How does a small antibody grip a surface where oily and charged side chains lie side by side? The target, protein D2 isoform X1 from the whitefly Bemisia tabaci, poses this problem with a stretch of loops and helix that mixes aromatic rings, acids and exposed backbone. The binder is a nanobody.

Target sequence: MHVLSPWFTCSFGQLTPDEKQKFAKFNIYPGITMLPPLNLLKVSYHYKNVETGNYLQTYEITDAPVFLQWPREIGAYYILFLLGPDIPTQDRPLYKYGQHWVIANIAGNRVDDADVLVEYAGLTHHYLKGPHRMVFLVFKQNYNFTMEFDLPRLTKNLSGNERLNFSIQNFVDTYYLGRPVAANFFQVYTY

Starting binder: DVQLVESGGGVVQPGGSLRLSCVASGYTSSIAAMGWYRQAPGKEREKVAHILRNGITLYADSAKGRFTISRDESKNTVYLQMNSLRPEDTAAYYCRAVDYYTQDAYWGQGTLVTVSS

Folding the sequences together gives this model.
Amino acid sequence: MHVLSPWFTCSFGQLTPDEKQKFAKFNIYPGITMLPPLNLLKVSYHYKNVETGNYLQTYEITDAPVFLQWPREIGAYYILFLLGPDIPTQDRPLYKYGQHWVIANIAGNRVDDADVLVEYAGLTHHYLKGPHRMVFLVFKQNYNFTMEFDLPRLTKNLSGNERLNFSIQNFVDTYYLGRPVAANFFQVYTY
Amino acid sequence: DVQLVESGGGVVQPGGSLRLSCVASGYTSSIAAMGWYRQAPGKEREKVAHILRNGITLYADSAKGRFTISRDESKNTVYLQMNSLRPEDTAAYYCRAVDYYTQDAYWGQGTLVTVSS
């Protein structure tokens, strides 16, 4: 059955057994999400791809990814998160979760109407020395039209404190987002 | 801080109706969404319905067509009208409010609903 365009029917990066094991090893699922993601999110920064827990350098993540791909349905809308669970440290994550990027109302057919709720920020001063996970999550929104999400709009110029303590699972529950349609993650080591 | 007080629970026969109320007090200006969860004995707490600040309502599949969530903003009160009640609706019903900034949840103490013949 061919109900979707080739662009929308291409399922890139369904989780392999190795990728599922890495998600479990790094406690992405069930630790950060209560439901397993369906697909691997393809994420490219300018100089390096995200590959299920690989290390990126701080300078490599200063700017937002240049390429994002997940299975999209025509007429659907999506919300994307980049979250930091390990704030200030992985061992004592007192301020989880940090909001590094939140884009809502992303159209399944690449329409330009997406809403930047939280402007992209790379690593902030809140991350103390050590390894830090950075987690991408994409959810399909519950309706075939844009939604208003009730949270503060955060810009790059804020101190970053407003980015802290974000309760992702409560947000998912409130908006009935269900399981992530795609996810990926990487690590950064703070010197 | 936000405090939530539920009322309206009780015992009804199958096919009956109940209306639950939840009154919010305290720093209510920080509330983004309100809603209802329920927990039957031996089961996990599950979503029932939510109402967003902009008035959009969201329902769990088990509630669609039978339950209606509504809000009286002048009283900081959210209602759950439950119709066509079934024995499987028997549970403690909890009011939930969500903080605008962190999305943290505040919970009421619950009100018991029993549907039995």
């Amino acid at each position: 059955m061919h109900v979707l365009s080739p662009w929308f029917t291409c399922s890139f990066g369904q989780l392999t057994p190795d990728e599922k094991q890495k998600f479990a090893k790094f406690n992405i699922y069930p630790g950060i999400t209560m439901l397993p993601p369906l697909n691997l999110l393809k994420v490219s920064y300018h100089y390096k791809n995200v590959e299920t827990g690989n290390y990126l350098q701080t300078y490599e993540i200063t700017d937002a990814p240049v390429f994002l791909q997940w299975p999209r349905e025509i007429g659907a809308y999506y919300i994307l998160f980049l979250l930091g669970p390990d704030i200030p440290t992985q061992d004592r994550p007192l301020y989880k979760y940090g909001q590094h990027w939140v884009i809502a109302n992303i159209a399944g057919n690449r329409v330009d109407d997406a809403d930047v709720l939280v402007e992209y920020a790379g690593l902030t001063h809140h991350y103390l020395k050590g390894p830090h996970r950075m987690v991408f999550l994409v959810f399909k929104q519950n309706y075939n039209f844009t939604m208003e999400f009730d949270l503060p709009r955060l810009t790059k110029n804020l101190s970053g404190n407003e980015r802290l303590n974000f309760s992702i699972q409560n947000f998912v529950d409130t908006y009935y987002l269900g399981r992530p349609v795609a996810a990926n993650f990487f690590q950064v080591y703070t010197y | 801080d936000v405090q939530l007080v539920e009322s309206g629970g009780g015992v009804v026969q199958p096919g009956g109706s109940l209306r639950l109320s939840c009154v919010a007090s305290g720093y209510t200006s920080s509330i983004a969404a309100m809603g209802w969860y329920r927990q039957a004995p031996g089961k996990e707490r599950e979503k029932v319905a939510h109402i967003l600040r902009n008035g959009i309502t969201l329902y769990a599949d088990s509630a669609k067509g039978r339950f209606t969530i509504s809000r009286d903003e002048s009283k900081n009160t959210v209602y759950l009208q439950m119709n066509s009640l079934r024995p499987e609706d028997t549970a403690a019903y909890y009011c939930r409010a969500v903080d605008y900034y962190t999305q943290d949840a505040y919970w009421g103490q619950g009100t018991l609903v029993t549907v039995s013949s």

All structures and outcomes here come from computation, not from measured affinities. Numbering is sequential along each chain, without an antibody scheme, so every residue named above position 117 belongs to the target. Each design edits the reference, meaning the best design so far.

## Design 1

Q: Is predicted binding to the target worse or better with I56->F?

A: Better. In the binder's CDR2 loop, I56 only grazes target Y143, whereas F56 lies against Y143, F145 and M147. A broad ring plausibly covers this aromatic and sulfur-bearing patch more fully. Binder N54 also gains a hydrogen bond to E148. This design becomes the reference.

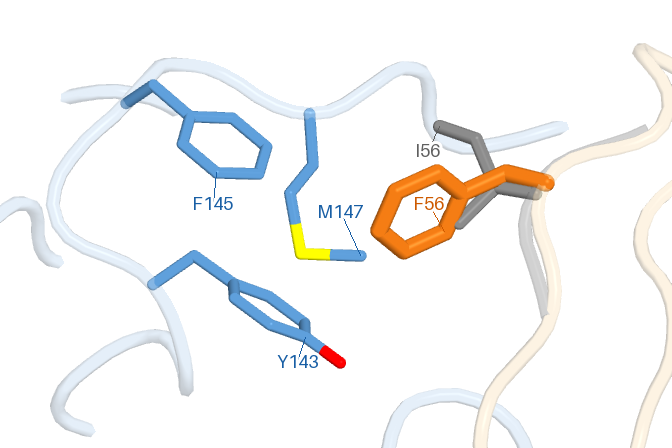
I56->F beside target Y143, F145 and M147, with the old side chain gray, the new one orange and target residues blue. The close-ups each come from a single predicted structure, whose polar contacts are dashed; the text goes by what most predictions agree on, which may be fewer bonds.

## Design 2

Q: True or false: compared with the reference, F56->M + Q103->T changes predicted binding very little.

A: False; it deteriorates sharply, and no reliable pose emerges. The edits remove the F56 ring and shorten CDR3's Q103, which rests on target F166 and F171. Either loss could be responsible.

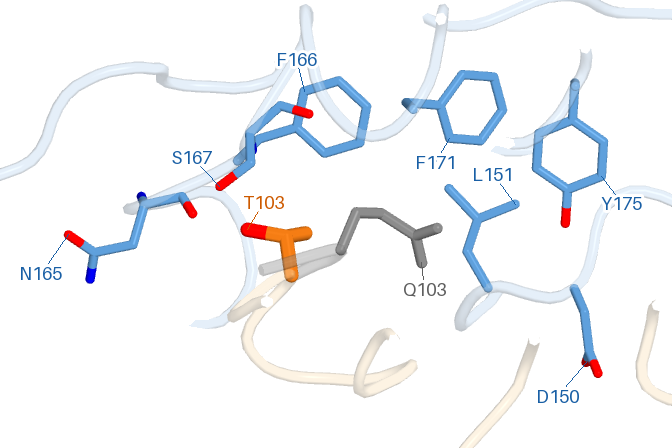
Q103->T overlaid on the reference pose, near target F166 and F171.

## Design 3

Q: Does R53->N + F56->V make the binder stick better in the model?

A: No, predicted binding is far worse, and the binder's placement is uncertain. Neutral asparagine cannot keep the salt bridge between CDR2's R53 and target D150, and valine is probably too short to span the F56 patch.

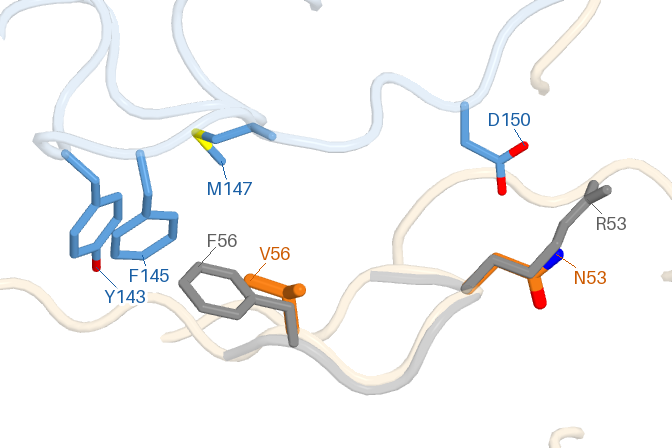
R53->N + F56->V overlaid on the reference pose, near target Y143, F145, M147 and D150.

## Design 4

Q: Is predicted binding worse or better with L58->Y + Y100->W + Q103->S?

A: Much worse, with no trustworthy pose. In the reference, CDR2's L58 meets target Y143 and Y176, while CDR3's Y100 covers D150, L151 and P152. Larger rings may crowd these spots, and serine shortens Q103's reach, but the effects cannot be separated.

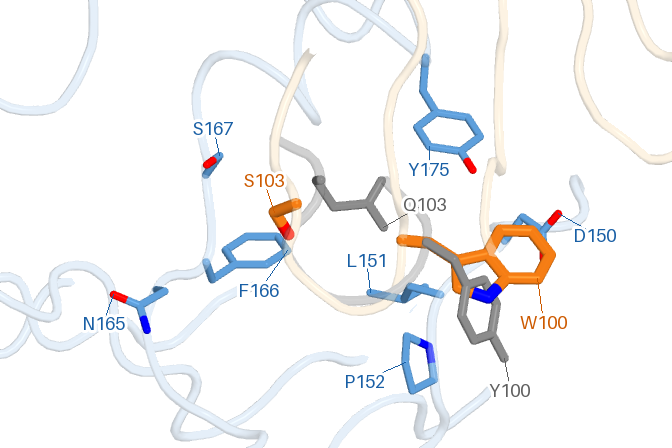
Y100->W + Q103->S overlaid on the reference pose, near target D150, L151, P152 and F166.

## Design 5

Q: True or false: A105->G leaves predicted binding almost unchanged.

A: False; it falls steeply. Both residues at this CDR3 position merely brush target N170, yet binder R96 loses its hydrogen bonds to T174 and the N170 backbone, and A32 leaves D150. New contacts from R96 and Y100 do not compensate. Glycine's flexibility may let the loop rearrange.

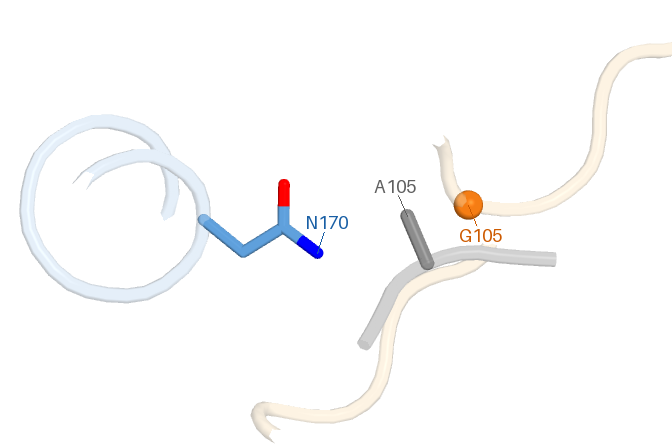
A105->G beside target N170.

## Design 6

Q: Would you expect Y100->D to make the binder stick better?

A: No, predicted binding is far worse, without a dependable pose. Y100 lies on target D150, L151 and P152 and hydrogen-bonds to the L151 backbone. Aspartate gives up the ring and would bring negative charge toward D150, which probably repels it.

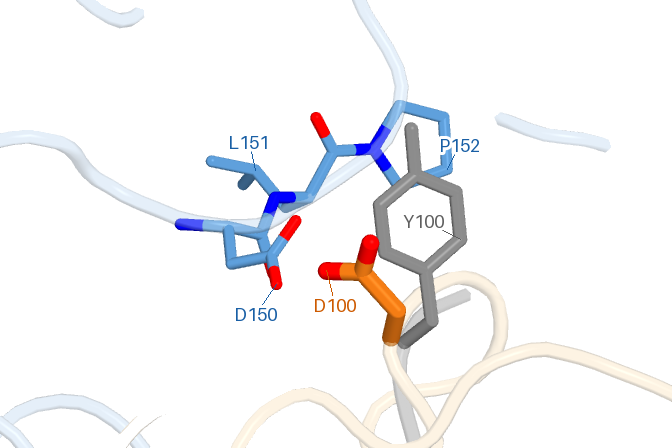
Y100->D overlaid on the reference pose, near target D150, L151 and P152.

## Design 7

Q: Is predicted binding worse or better with I31->Q + Y100->R + T102->F?

A: Better. CDR3's T102 holds target S167 through backbone hydrogen bonding. F102 keeps the backbone pairing and nestles among D150, L151, F166, F171, T174 and Y175, a largely hydrophobic pocket suited to a ring. Binder Q103 shifts from F166 toward L164 and N165. R100 retains only P152, and CDR1 position 31 makes no lasting contact either way. The ring is an appealing explanation, though this design cannot isolate it. All three edits enter the reference.

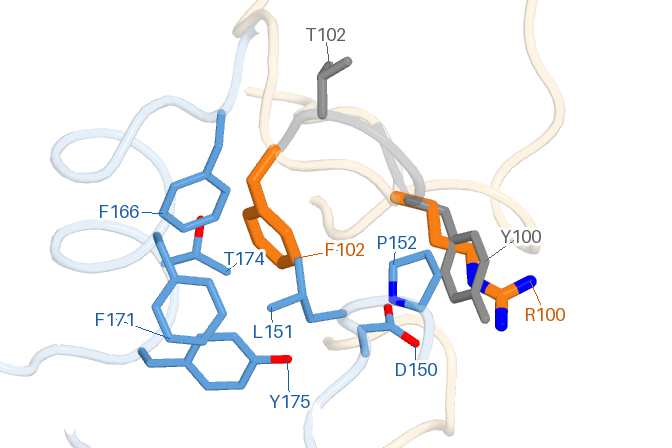
Y100->R + T102->F among target D150, L151, P152, F166, F171, T174 and Y175.

## Design 8

Q: True or false: L58->I + Y101->T makes little difference to predicted binding.

A: False; it improves. I58 touches the same target tyrosines that L58 does in the reference: Y143, Y175 and Y176. In CDR3, T101 only skims the P152 that Y101 leans on, while binder R100 moves from P152 to D150 and A32 regains D150. Arginine beside an acid may help, but the contacts do not single out either edit. Both are carried forward.

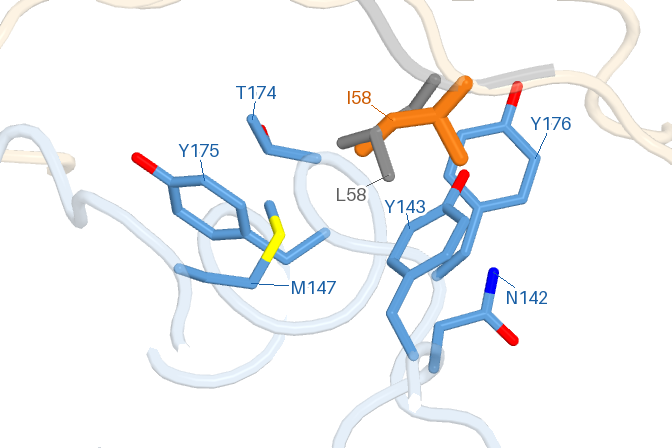
L58->I beside target Y143, Y175 and Y176.

## Design 9

Q: Does L52->F + Y59->W strengthen the modelled grip?

A: No, predicted binding is worse. In CDR2, F52 adds target T174 to leucine's contact with Y175, and W59, like tyrosine, stays peripheral. Meanwhile binder F56 loses F145 and V98 loses N170, so the added bulk may displace useful neighbours.

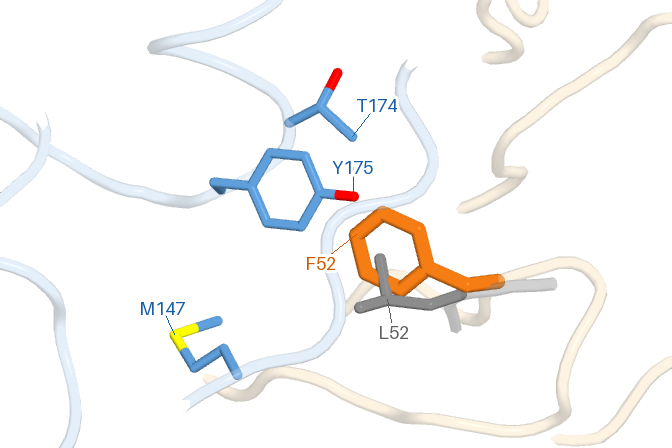
L52->F beside target M147, T174 and Y175.

## Design 10

Q: Is predicted binding worse or better with R53->K + N54->F + R96->Y?

A: Far worse; the model finds no convincing pose. Three polar links are disturbed together: R53 to target D150, N54 to E148, and CDR3's R96 to T174 and the N170 backbone. Lysine keeps its charge, but phenylalanine's side chain cannot hydrogen-bond, and tyrosine poorly mimics arginine.

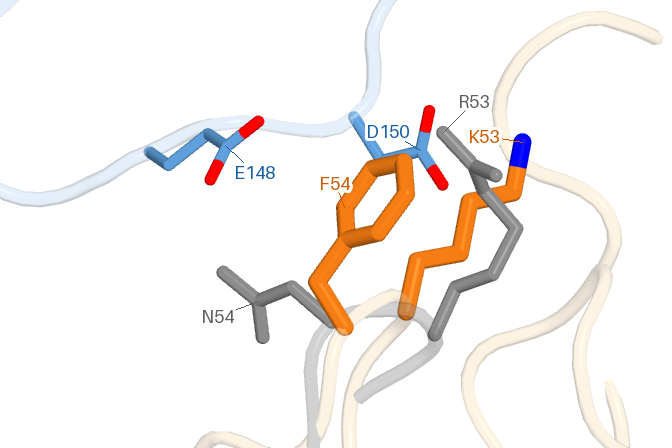
R53->K + N54->F overlaid on the reference pose, near target E148 and D150.

## Design 11

Q: True or false: compared with the reference, F102->T changes predicted binding very little.

A: False; it deteriorates. Threonine preserves the backbone pairing with target S167 and touches N165, but vacates the pocket lined by L151, F166, F171 and Y175. This lone reversal supports the idea that the ring contributes to the gain in design 7.

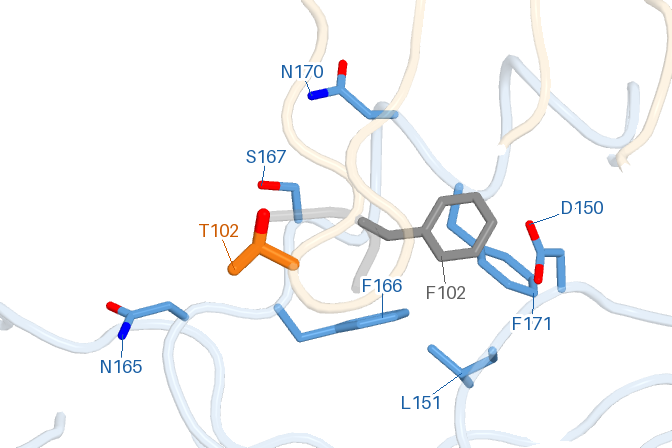
F102->T near target L151, N165, F166, S167 and F171.

## Design 12

Q: Is Y59->N expected to make the binder stick better?

A: No, predicted binding is worse. Both side chains make only glancing contact with target Y176, which explains little. However, binder I58 loses Y143, suggesting that Y59 helps position its neighbour.

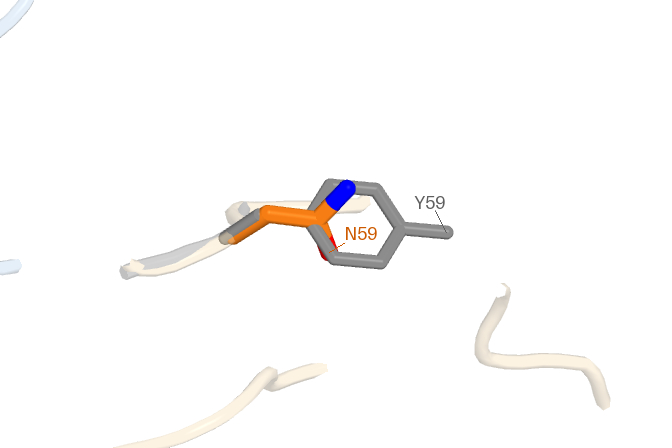
Y59->N, with no target residue close enough to be drawn.

## Design 13

Q: Is predicted binding worse or better with L52->F + N54->Q + V98->L?

A: Much worse. F52 again reaches target T174, and again binder F56 loses F145. The longer Q54 drops asparagine's hydrogen bond to E148, while CDR3's L98 keeps valine's contacts with N170 and T174. Binder R96 also loses its bond to the N170 backbone. New hydrogen bonds elsewhere apparently cannot offset these losses.

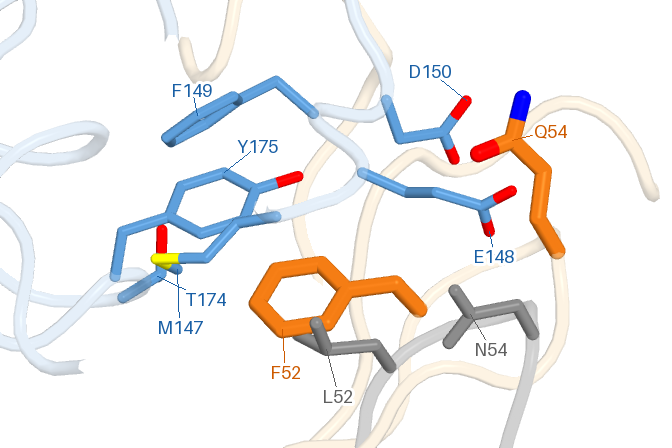
L52->F + N54->Q near target E148, D150, T174 and Y175.

## Design 14

Q: True or false: A32->F + F102->V barely alters predicted binding.

A: False; it drops heavily, leaving no credible pose. CDR1's small A32 sits against target D150, where a ring may not fit, and valine probably underfills the F102 pocket. The blame cannot be divided.

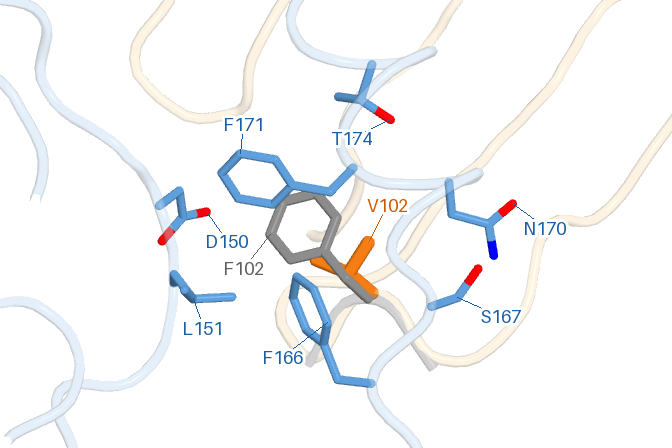
F102->V near target L151, F166, F171 and T174.

## Design 15

Q: Does L52->Y + I58->R give a tighter modelled complex?

A: No, predicted binding is far worse, and the binder shifts position. Y52 leaves target Y175 and only brushes D150. R58 finds no stable partner, whereas I58 contacts Y143, Y175 and Y176. Both edits add bulk and polarity where compact, oily side chains seem to fit.

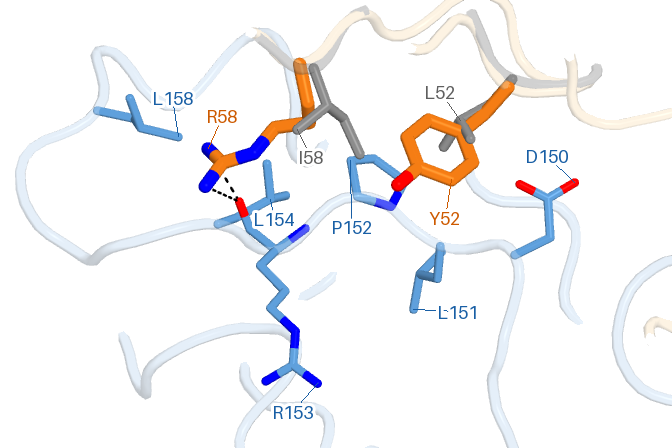
L52->Y + I58->R with the old binder overlaid on the new pose, near target D150, L151, P152 and R153.

## Design 16

Q: Is predicted binding worse or better with R96->K + R100->G?

A: Far worse. K96 keeps the positive charge but loses arginine's hydrogen bonds to target T174 and the N170 backbone. G100 forfeits the salt bridge that R100 makes with D150 in the reference, and may loosen CDR3. Either edit could account for the drop.

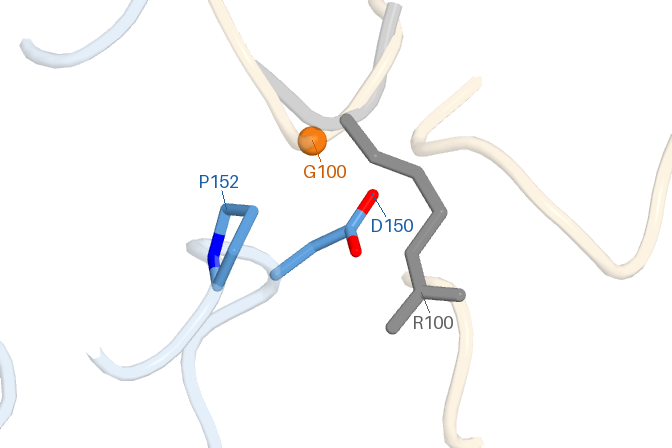
R100->G beside target D150 and P152.

## Design 17

Q: True or false: L52->A has little effect on predicted binding.

A: False; it deteriorates greatly, and no pose is well supported. L52 rests on target Y175, and alanine probably leaves a gap there. Since the designs with rings here also lose, albeit alongside other edits, a medium-sized hydrophobic side chain seems to fit best.

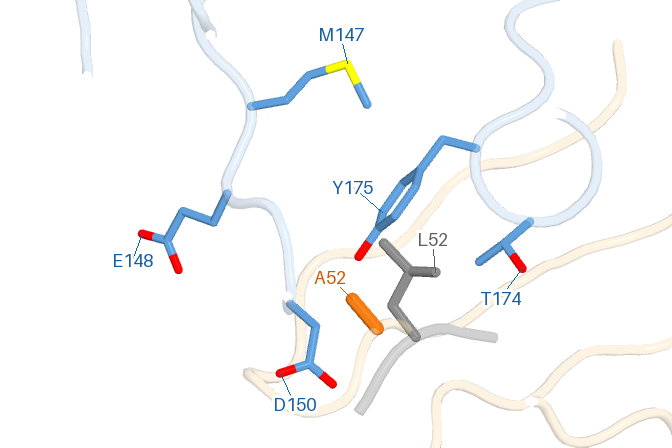
L52->A near target M147, T174 and Y175.

## Design 18

Q: Would you expect I58->V + D104->T to improve the grip?

A: No, predicted binding is much worse. The shorter V58 keeps target Y176 but loses Y143 and Y175. CDR3 position 104 only grazes N170 before and after, yet the hydrogen bonds of binder N54 and R96 disappear. Lost packing and a disturbed loop may both contribute.

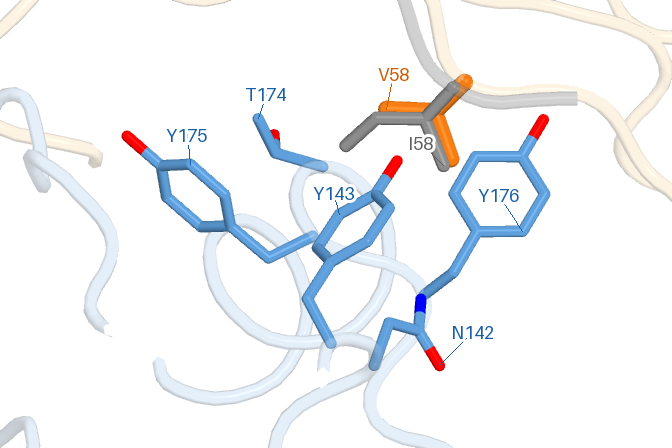
I58->V beside target Y143, Y175 and Y176.

## What the predictions favor

The best overall is design 8, carrying I31->Q + I56->F + L58->I + Y100->R + Y101->T + T102->F. Its modelled interface is confident, and its predicted binding is far better than the starting binder's.

Final binder: DVQLVESGGGVVQPGGSLRLSCVASGYTSSQAAMGWYRQAPGKEREKVAHILRNGFTIYADSAKGRFTISRDESKNTVYLQMNSLRPEDTAAYYCRAVDRTFQDAYWGQGTLVTVSS

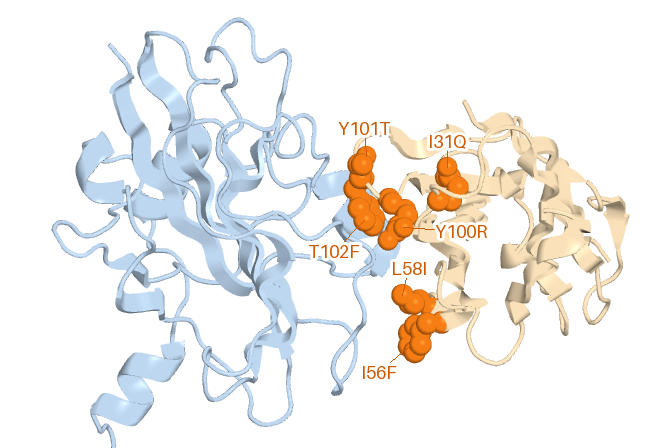
The whole final complex, with the target pale blue, the binder pale orange and side chains that differ from the start as orange spheres.

The predictions favor two aromatic anchors, each supported by a single-edit comparison: binder F56 on target Y143, F145 and M147, and binder F102 in the pocket around F166, F171 and Y175. They also favor medium-sized aliphatic side chains, L52 and I58, against the target's tyrosines.

On evidence mostly from combined edits, the preferred polar partners are R53 and R100 for target D150, N54 for E148, and R96 for T174 and the N170 backbone. Binder Y59 and A105 are worth keeping despite their slight contact, probably because they support their loops.

The predictions argue against an acid at binder position 100, glycine at 105, and shrinking 52 or 102. More tentatively, they discourage smaller side chains at 56, valine or arginine at 58, and rings at 32 or 52.